Designing a Minibinder Against TsaE

How does a small protein grip a surface that mixes acidic side chains, exposed loop backbone and oily patches? Polar groups give up water when they are buried, so a binder has to offer them new partners while also covering the nonpolar ground between them.

The target is the tRNA threonylcarbamoyladenosine biosynthesis protein TsaE from Chloroflexota, and the binder is a helical protein of 74 residues. All structures and outcomes here are computed predictions, with no experiment behind them.

Target sequence: MWSLERPSRAMARVDLVSDSPQETQEFGASLGQLLRGGELICLEGELGSGKTTFIQGIGRGLGVDGPITSPTFTLVNEYRGENLTFYHVDLYRVESRREIIASGLDDLFFGDGVCAIEWAEKAREIVPLERLWVTLRHGGERRRLISLEAQGSTYEEIVGSFQRRLAKR

Starting binder: MDFDFSELDGMDSREALRFLRRAARRILEEDDEELLREFKDAYEAVKRGEYPEHADLIADFYRYIQRRRALRRR

Structure prediction before any mutation:
Amino acid sequence: MWSLERPSRAMARVDLVSDSPQETQEFGASLGQLLRGGELICLEGELGSGKTTFIQGIGRGLGVDGPITSPTFTLVNEYRGENLTFYHVDLYRVESRREIIASGLDDLFFGDGVCAIEWAEKAREIVPLERLWVTLRHGGERRRLISLEAQGSTYEEIVGSFQRRLAKR
Amino acid sequence: MDFDFSELDGMDSREALRFLRRAARRILEEDDEELLREFKDAYEAVKRGEYPEHADLIADFYRYIQRRRALRRR
Repeated sequence: MWSLERPSRAMARVDLVSDSPQETQEFGASLGQLLRGGELICLEGELGSGKTTFIQGIGRGLGVDGPITSPTFTLVNEYRGENLTFYHVDLYRVESRREIIASGLDDLFFGDGVCAIEWAEKAREIVPLERLWVTLRHGGERRRLISLEAQGSTYEEIVGSFQRRLAKR
Repeated sequence: MDFDFSELDGMDSREALRFLRRAARRILEEDDEELLREFKDAYEAVKRGEYPEHADLIADFYRYIQRRRALRRR
């Protein structure tokens, strides 16, 4: 039975445990279903921590059709979701914030689409202060520790709704 | 004028985001110097404690505008 309280409540932070890549992608999909366009999702974590898997989930939740792959050479891939554009940015090969600005990638951080950034710590001084910061860490062979931290009331509402959806299972 | 920054105090976060995004786009695409001055005034007001609910959004977009304009002047 669902709570009779309001459908969502604002939350600044949610901590999750994922026991498989499938569960990591499911978390991403649940988040993606809550995005309306204009959101920035910053992902931080070591190589193999599940950033791309989580982003594949976000894309699925947004209605992106077909495979999502990391844009290591092009820095950004663009996908069409159900009613919006989804940008997947990968900063792994970026050596300086000057490269990010010169390439025009920060236009995506301030635009109308949903933007998910791998290796977002490289752009920490450039990304908006109001964003969702997702940290993925190894917690075992298949286990991942996932932290979603909201800054700004829009993102706090998203995280609150996200937590409520997870409790609803 | 399409943009009245005093209206920000009455906006929720999504409304404010759309307003600031539209203003930034106008400034960068049309070189609207008057709107830039108004945006700068809003940013200075943030530093004085005005626009408490949208201070971070205003600062984010103003810094973005300035970075883009600096590149264009090269």

Every change is to the binder. Each variant is built on the running best, initially the starting binder, and compared with it.

Problem: R21, on binder helix 2, lies against target G111 and D112, with a hydrogen bond to the G111 backbone and a salt bridge to D112. Does R21G affect binding?

Solution: It seems to: predicted binding weakens sharply, and the change is dropped. No reliable arrangement of the complex emerges. Glycine removes the side chain and may also loosen the helix.

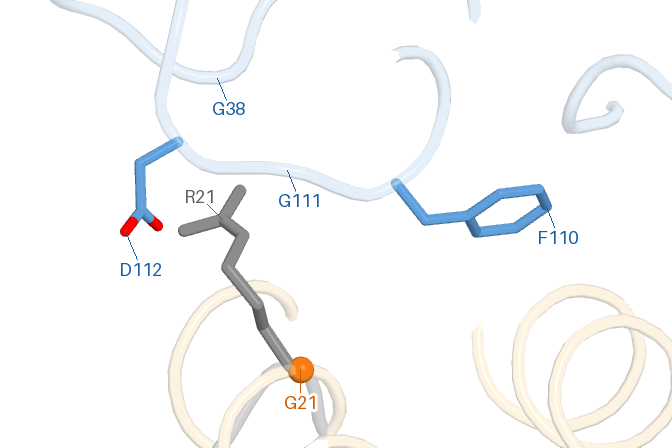
R21G overlaid on the earlier pose, with the old side chain gray, the new residue orange, and target G38, F110, G111 and D112 blue. Throughout, dashed lines are the polar contacts of just the one model drawn; some don't hold up in repeat predictions, and the text doesn't count them.

Problem: Which way does binding move when R21T puts a short polar residue in place of the arginine reaching target G111 and D112?

Solution: Steeply downward, in the prediction, so R21 stays. The binder's placement is uncertain, but threonine is probably too short to span the gap.

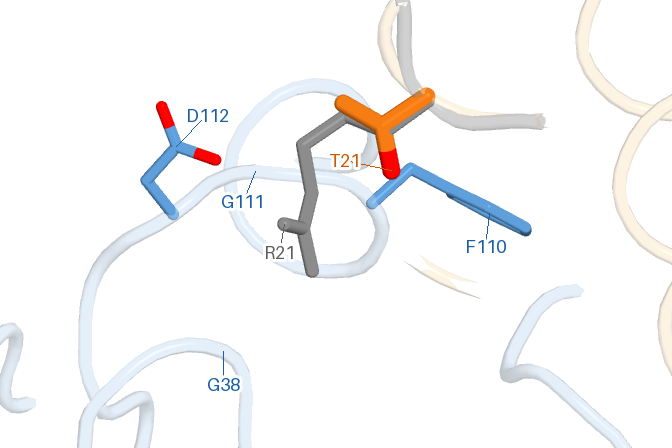
R21T overlaid on the earlier pose, near target G111 and D112.

Problem: D60, on binder helix 4, rests against target P128 and L129 and hydrogen-bonds to the L129 backbone. Does D60I favor binding or disfavor it?

Solution: It strongly disfavors predicted binding and is discarded. The model finds no dependable fit. Isoleucine's side chain cannot hydrogen-bond, which may leave the target backbone without a partner.

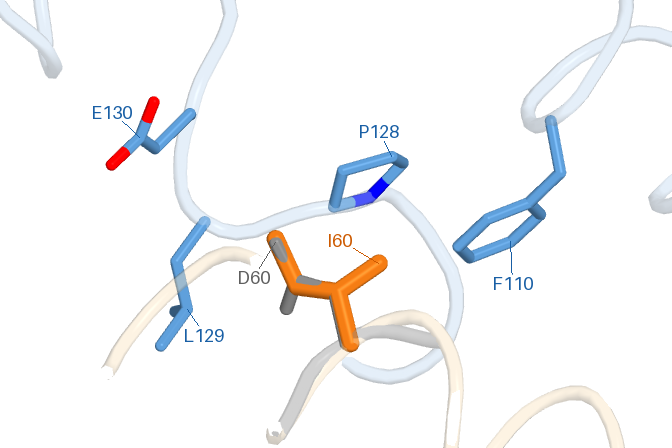
D60I overlaid on the earlier pose, near target P128, L129 and E130.

Problem: Y64, on binder helix 4, contacts target D106, D107 and F110 and hydrogen-bonds to D107. Does Y64R, combined with R21K opposite target G111 and D112, give tighter binding?

Solution: No, modelled binding is far weaker, and neither change is kept. The new contacts are unresolved. Losing the aromatic ring beside target F110 could matter, but so could the lysine.

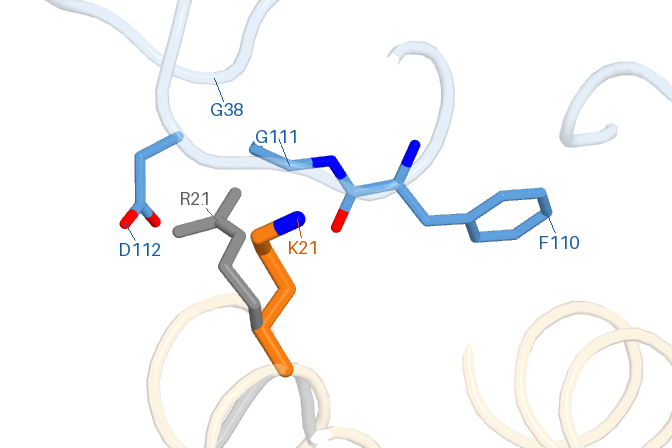
R21K overlaid on the earlier pose, near target F110, G111 and D112.

Problem: F61, on binder helix 4, sits against target F110. Will the target be held less tightly after F61L?

Solution: Yes, less tightly by the prediction, so F61 stays. The docking is uncertain, but leucine is also hydrophobic, which suggests that the ring's size or flat face matters.

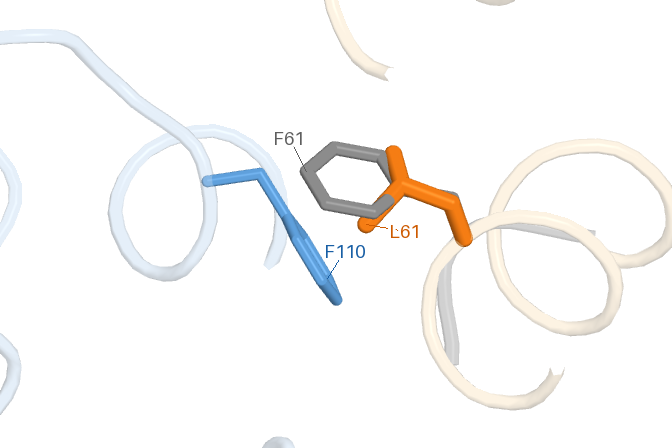
F61L beside target F110.

Problem: On binder helix 4, L57 touches target E130, while R67 lies against target I101 and forms a salt bridge with D106. How does a variant with L57I and R67I compare?

Solution: It is predicted to bind more weakly and is set aside. No clear binding geometry appears. Isoleucine cannot keep the salt bridge, a plausible cost, though either change could be responsible.

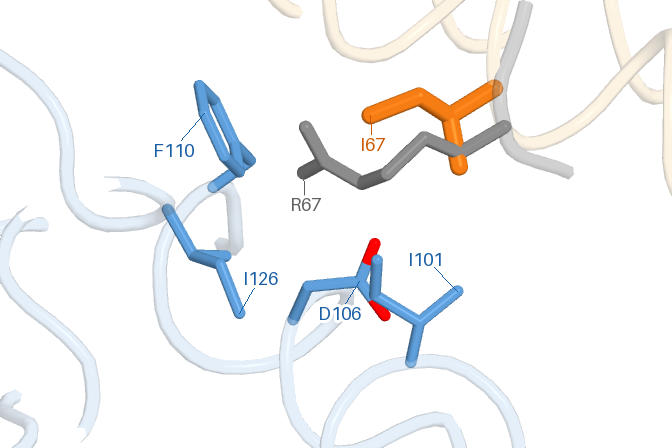
R67I with target I101, D106, F110 and I126.

Problem: R63, on binder helix 4, only grazes target L129. Does R63D affect binding?

Solution: Apparently so: computed binding weakens greatly, and R63 stays. The variant has no settled position, and the old contact does not explain so large a loss. Added negative charge may be unwelcome near this acidic surface.

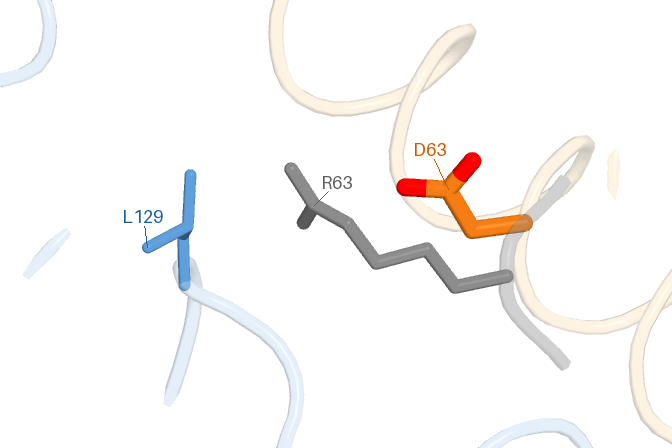
R63D beside target L129.

Problem: R21Q puts a neutral amide where arginine meets target G111 and D112. Which direction does binding take?

Solution: Predicted binding goes down, though less than with glycine or threonine, and the change is dropped. The contacts cannot be assigned reliably. Glutamine may preserve part of arginine's reach.

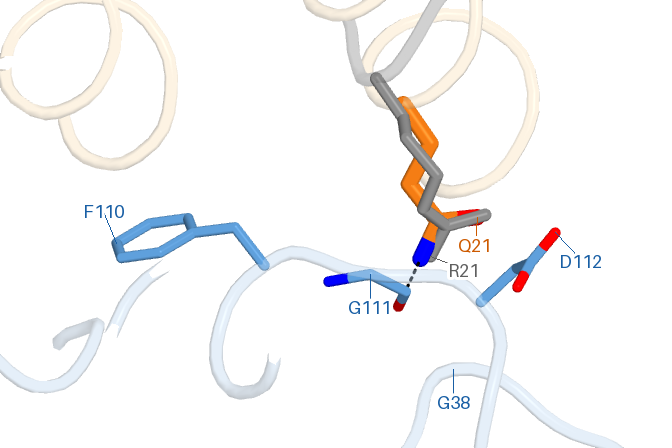
R21Q with target G38, F110, G111 and D112.

Problem: L17, on binder helix 2, brushes target G38. D56, on helix 4, lies against target L129 and the like-charged E130. Do L17F and D56E together help or hurt?

Solution: They hurt predicted binding badly, and both are discarded. The complex is poorly defined. The ring might crowd the target loop, or the longer acid might worsen repulsion.

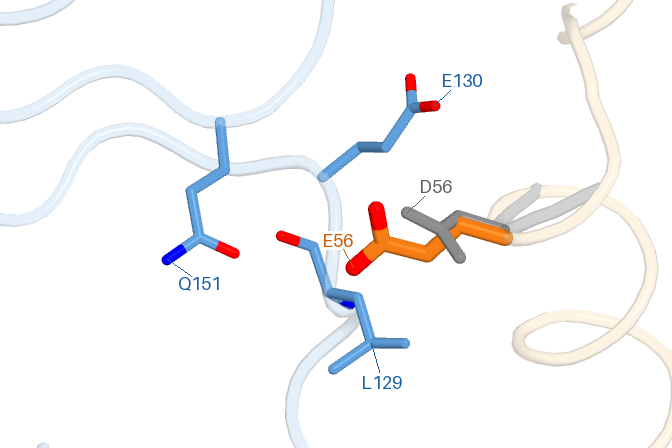
D56E overlaid on the earlier pose, near target L129, E130 and Q151.

Problem: R68, on binder helix 4, forms salt bridges with target D106 and D107 and hydrogen-bonds to the I101 backbone. Does R68N, together with F61L opposite target F110, tighten binding?

Solution: No, expected binding is much weaker, and the pair is rejected. No trustworthy pose results. The loss exceeds that of F61L alone, suggesting that giving up the salt bridges adds a cost.

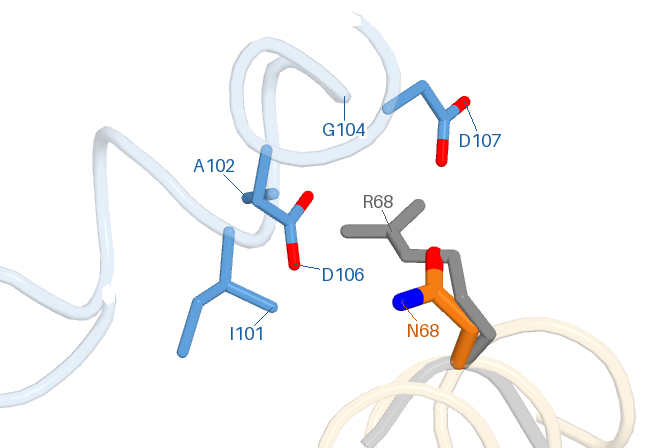
R68N overlaid on the earlier pose, near target I101, D106 and D107.

Problem: L71, on binder helix 4, makes glancing contact with target I101. Will L71I loosen the hold?

Solution: No, the predicted hold is about equal, and L71 stays. Isoleucine settles against target I101, but the fuller contact brings no evident benefit.

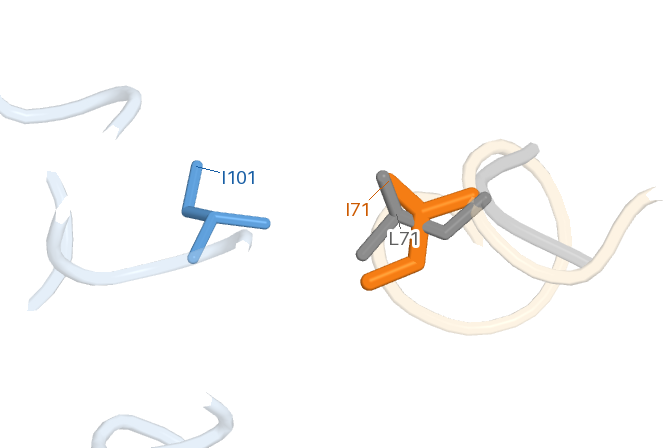
L71I beside target I101.

Problem: Binder D56 touches target L129 and E130, with its negative charge close to that of E130. How does the D56N variant compare?

Solution: It is predicted to bind far more tightly and becomes the running best. Asparagine has nearly the same shape and still rests on target L129 and E130. Relief of charge repulsion is the likely reason.

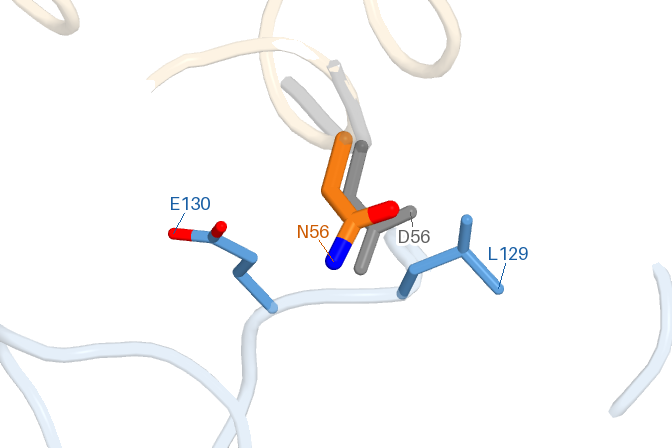
D56N beside target L129 and E130.

Problem: Binder R68 pairs with target D106 and D107, leans on D107 and hydrogen-bonds to the I101 backbone. Does R68K affect binding?

Solution: It seems to: predicted binding improves, and R68K joins D56N in the running best. Lysine keeps the salt bridges without the other contacts. Charge thus appears to be what counts, although the contacts do not explain the gain.

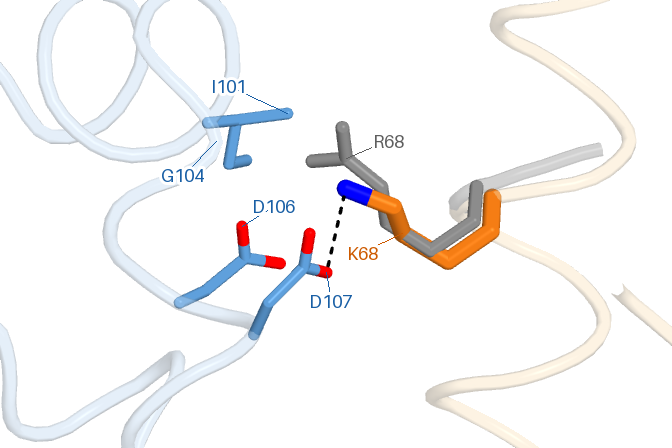
R68K with target I101, G104, D106 and D107.

Problem: Binder R21 lies against target G111 and pairs with D112, while binder R67 contacts target I101 and pairs with D106. Which way does binding move with R21K and R67F?

Solution: Far downward, as computed, so neither is kept. K21 hydrogen-bonds to the backbone of target G38 and G111 but lets go of D112, and F67 finds no lasting contact. The lost salt bridges probably contribute, in unknown shares.

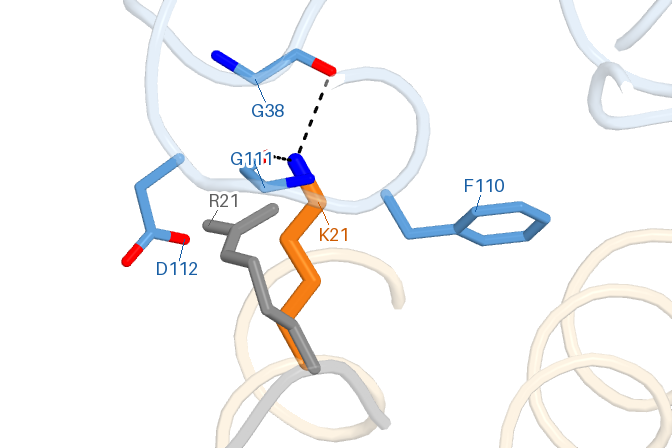
R21K with target G38, F110, G111 and D112.

Problem: Binder L17 just reaches target G38, and A59, on binder helix 4, has no consistent target contact. Do L17Q and A59E favor binding or disfavor it?

Solution: They favor it in the prediction, and both enter the running best. Q17 hydrogen-bonds to the target G38 backbone and E59 skims target L129, while binder R21 loses its salt bridge to target D112. The new hydrogen bond may help, but neither change is tested alone.

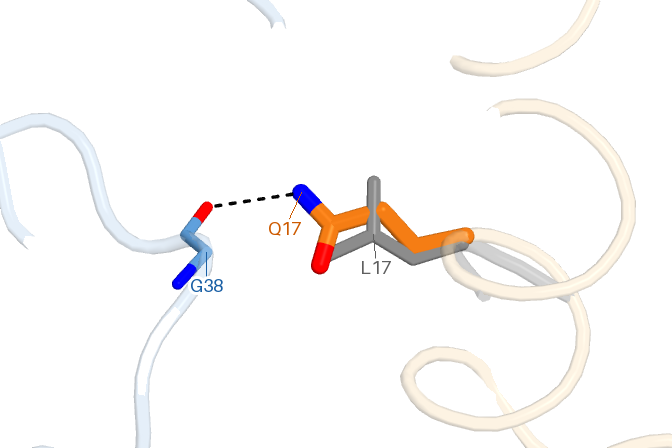
L17Q beside target G38.

Problem: Binder R21 now rests on target G111 and D112 and hydrogen-bonds to the G111 backbone. Does R21K alone give tighter binding?

Solution: No, modelled binding is weaker, and R21 stays. Lysine keeps the G111 contacts and trades packing on target D112 for a salt bridge. Binder S13 gains a hydrogen bond to target T154, but binder Q17 loses its bond to target G38. Arginine's broad tip may suit these loops in a way that charge alone cannot.

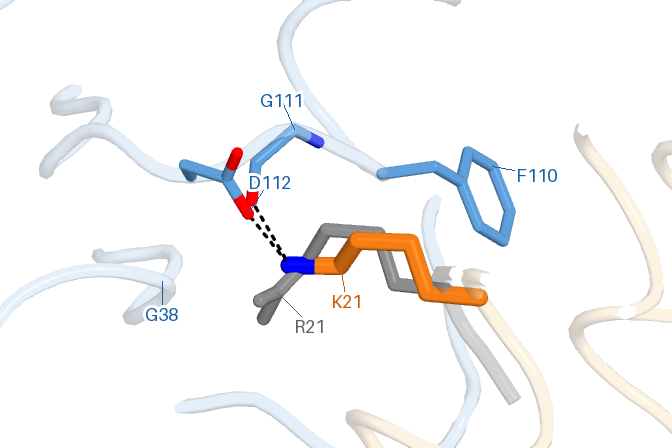
R21K near target G38, G111 and D112.

Problem: Binder R63 now hydrogen-bonds to the backbone of target E125. Will the target be bound less tightly after R63K?

Solution: No, about equally tightly by the prediction, and the running best stands. Lysine makes no stable target contact, so that bond seems dispensable. Given the earlier R63D result, charge may matter more here.

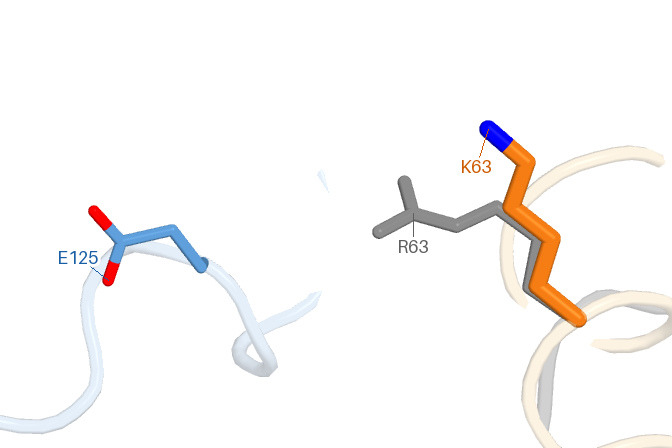
R63K beside target E125.

The best design overall carries L17Q, D56N, A59E and R68K. It is predicted to bind far better than the start, and its interface is modelled with confidence.

Final binder: MDFDFSELDGMDSREAQRFLRRAARRILEEDDEELLREFKDAYEAVKRGEYPEHANLIEDFYRYIQRKRALRRR

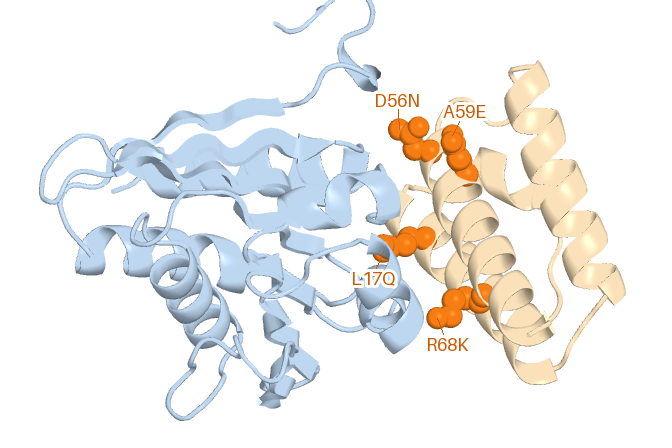
The final complex, with the target pale blue, the binder pale orange and the changed side chains as orange spheres.

The predictions favor an interface carried by binder helices 2 and 4. On helix 2, arginine at 21, against target G111 and D112, outperforms every replacement tried. Glutamine at 17 reaches the target G38 backbone and is favored together with glutamate at 59. Binder S13, R14 and R25 make polar contacts with target S153, E39 and D112, respectively, but their importance is untested.

On helix 4, the predictions favor a neutral amide at 56 beside target E130, aspartate at 60 for the target L129 backbone, an aromatic ring at 61 against target F110, and lysine at 68 for target D106 and D107. Binder Y64 and R67 look worth keeping, though they are changed only in pairs. Position 63 accepts arginine or lysine, and 71 accepts leucine or isoleucine. The things to avoid are negative charge at 56 or 63, a shorter side chain at 21, an oily residue at 60 and, probably, loss of positive charge at 67 or 68.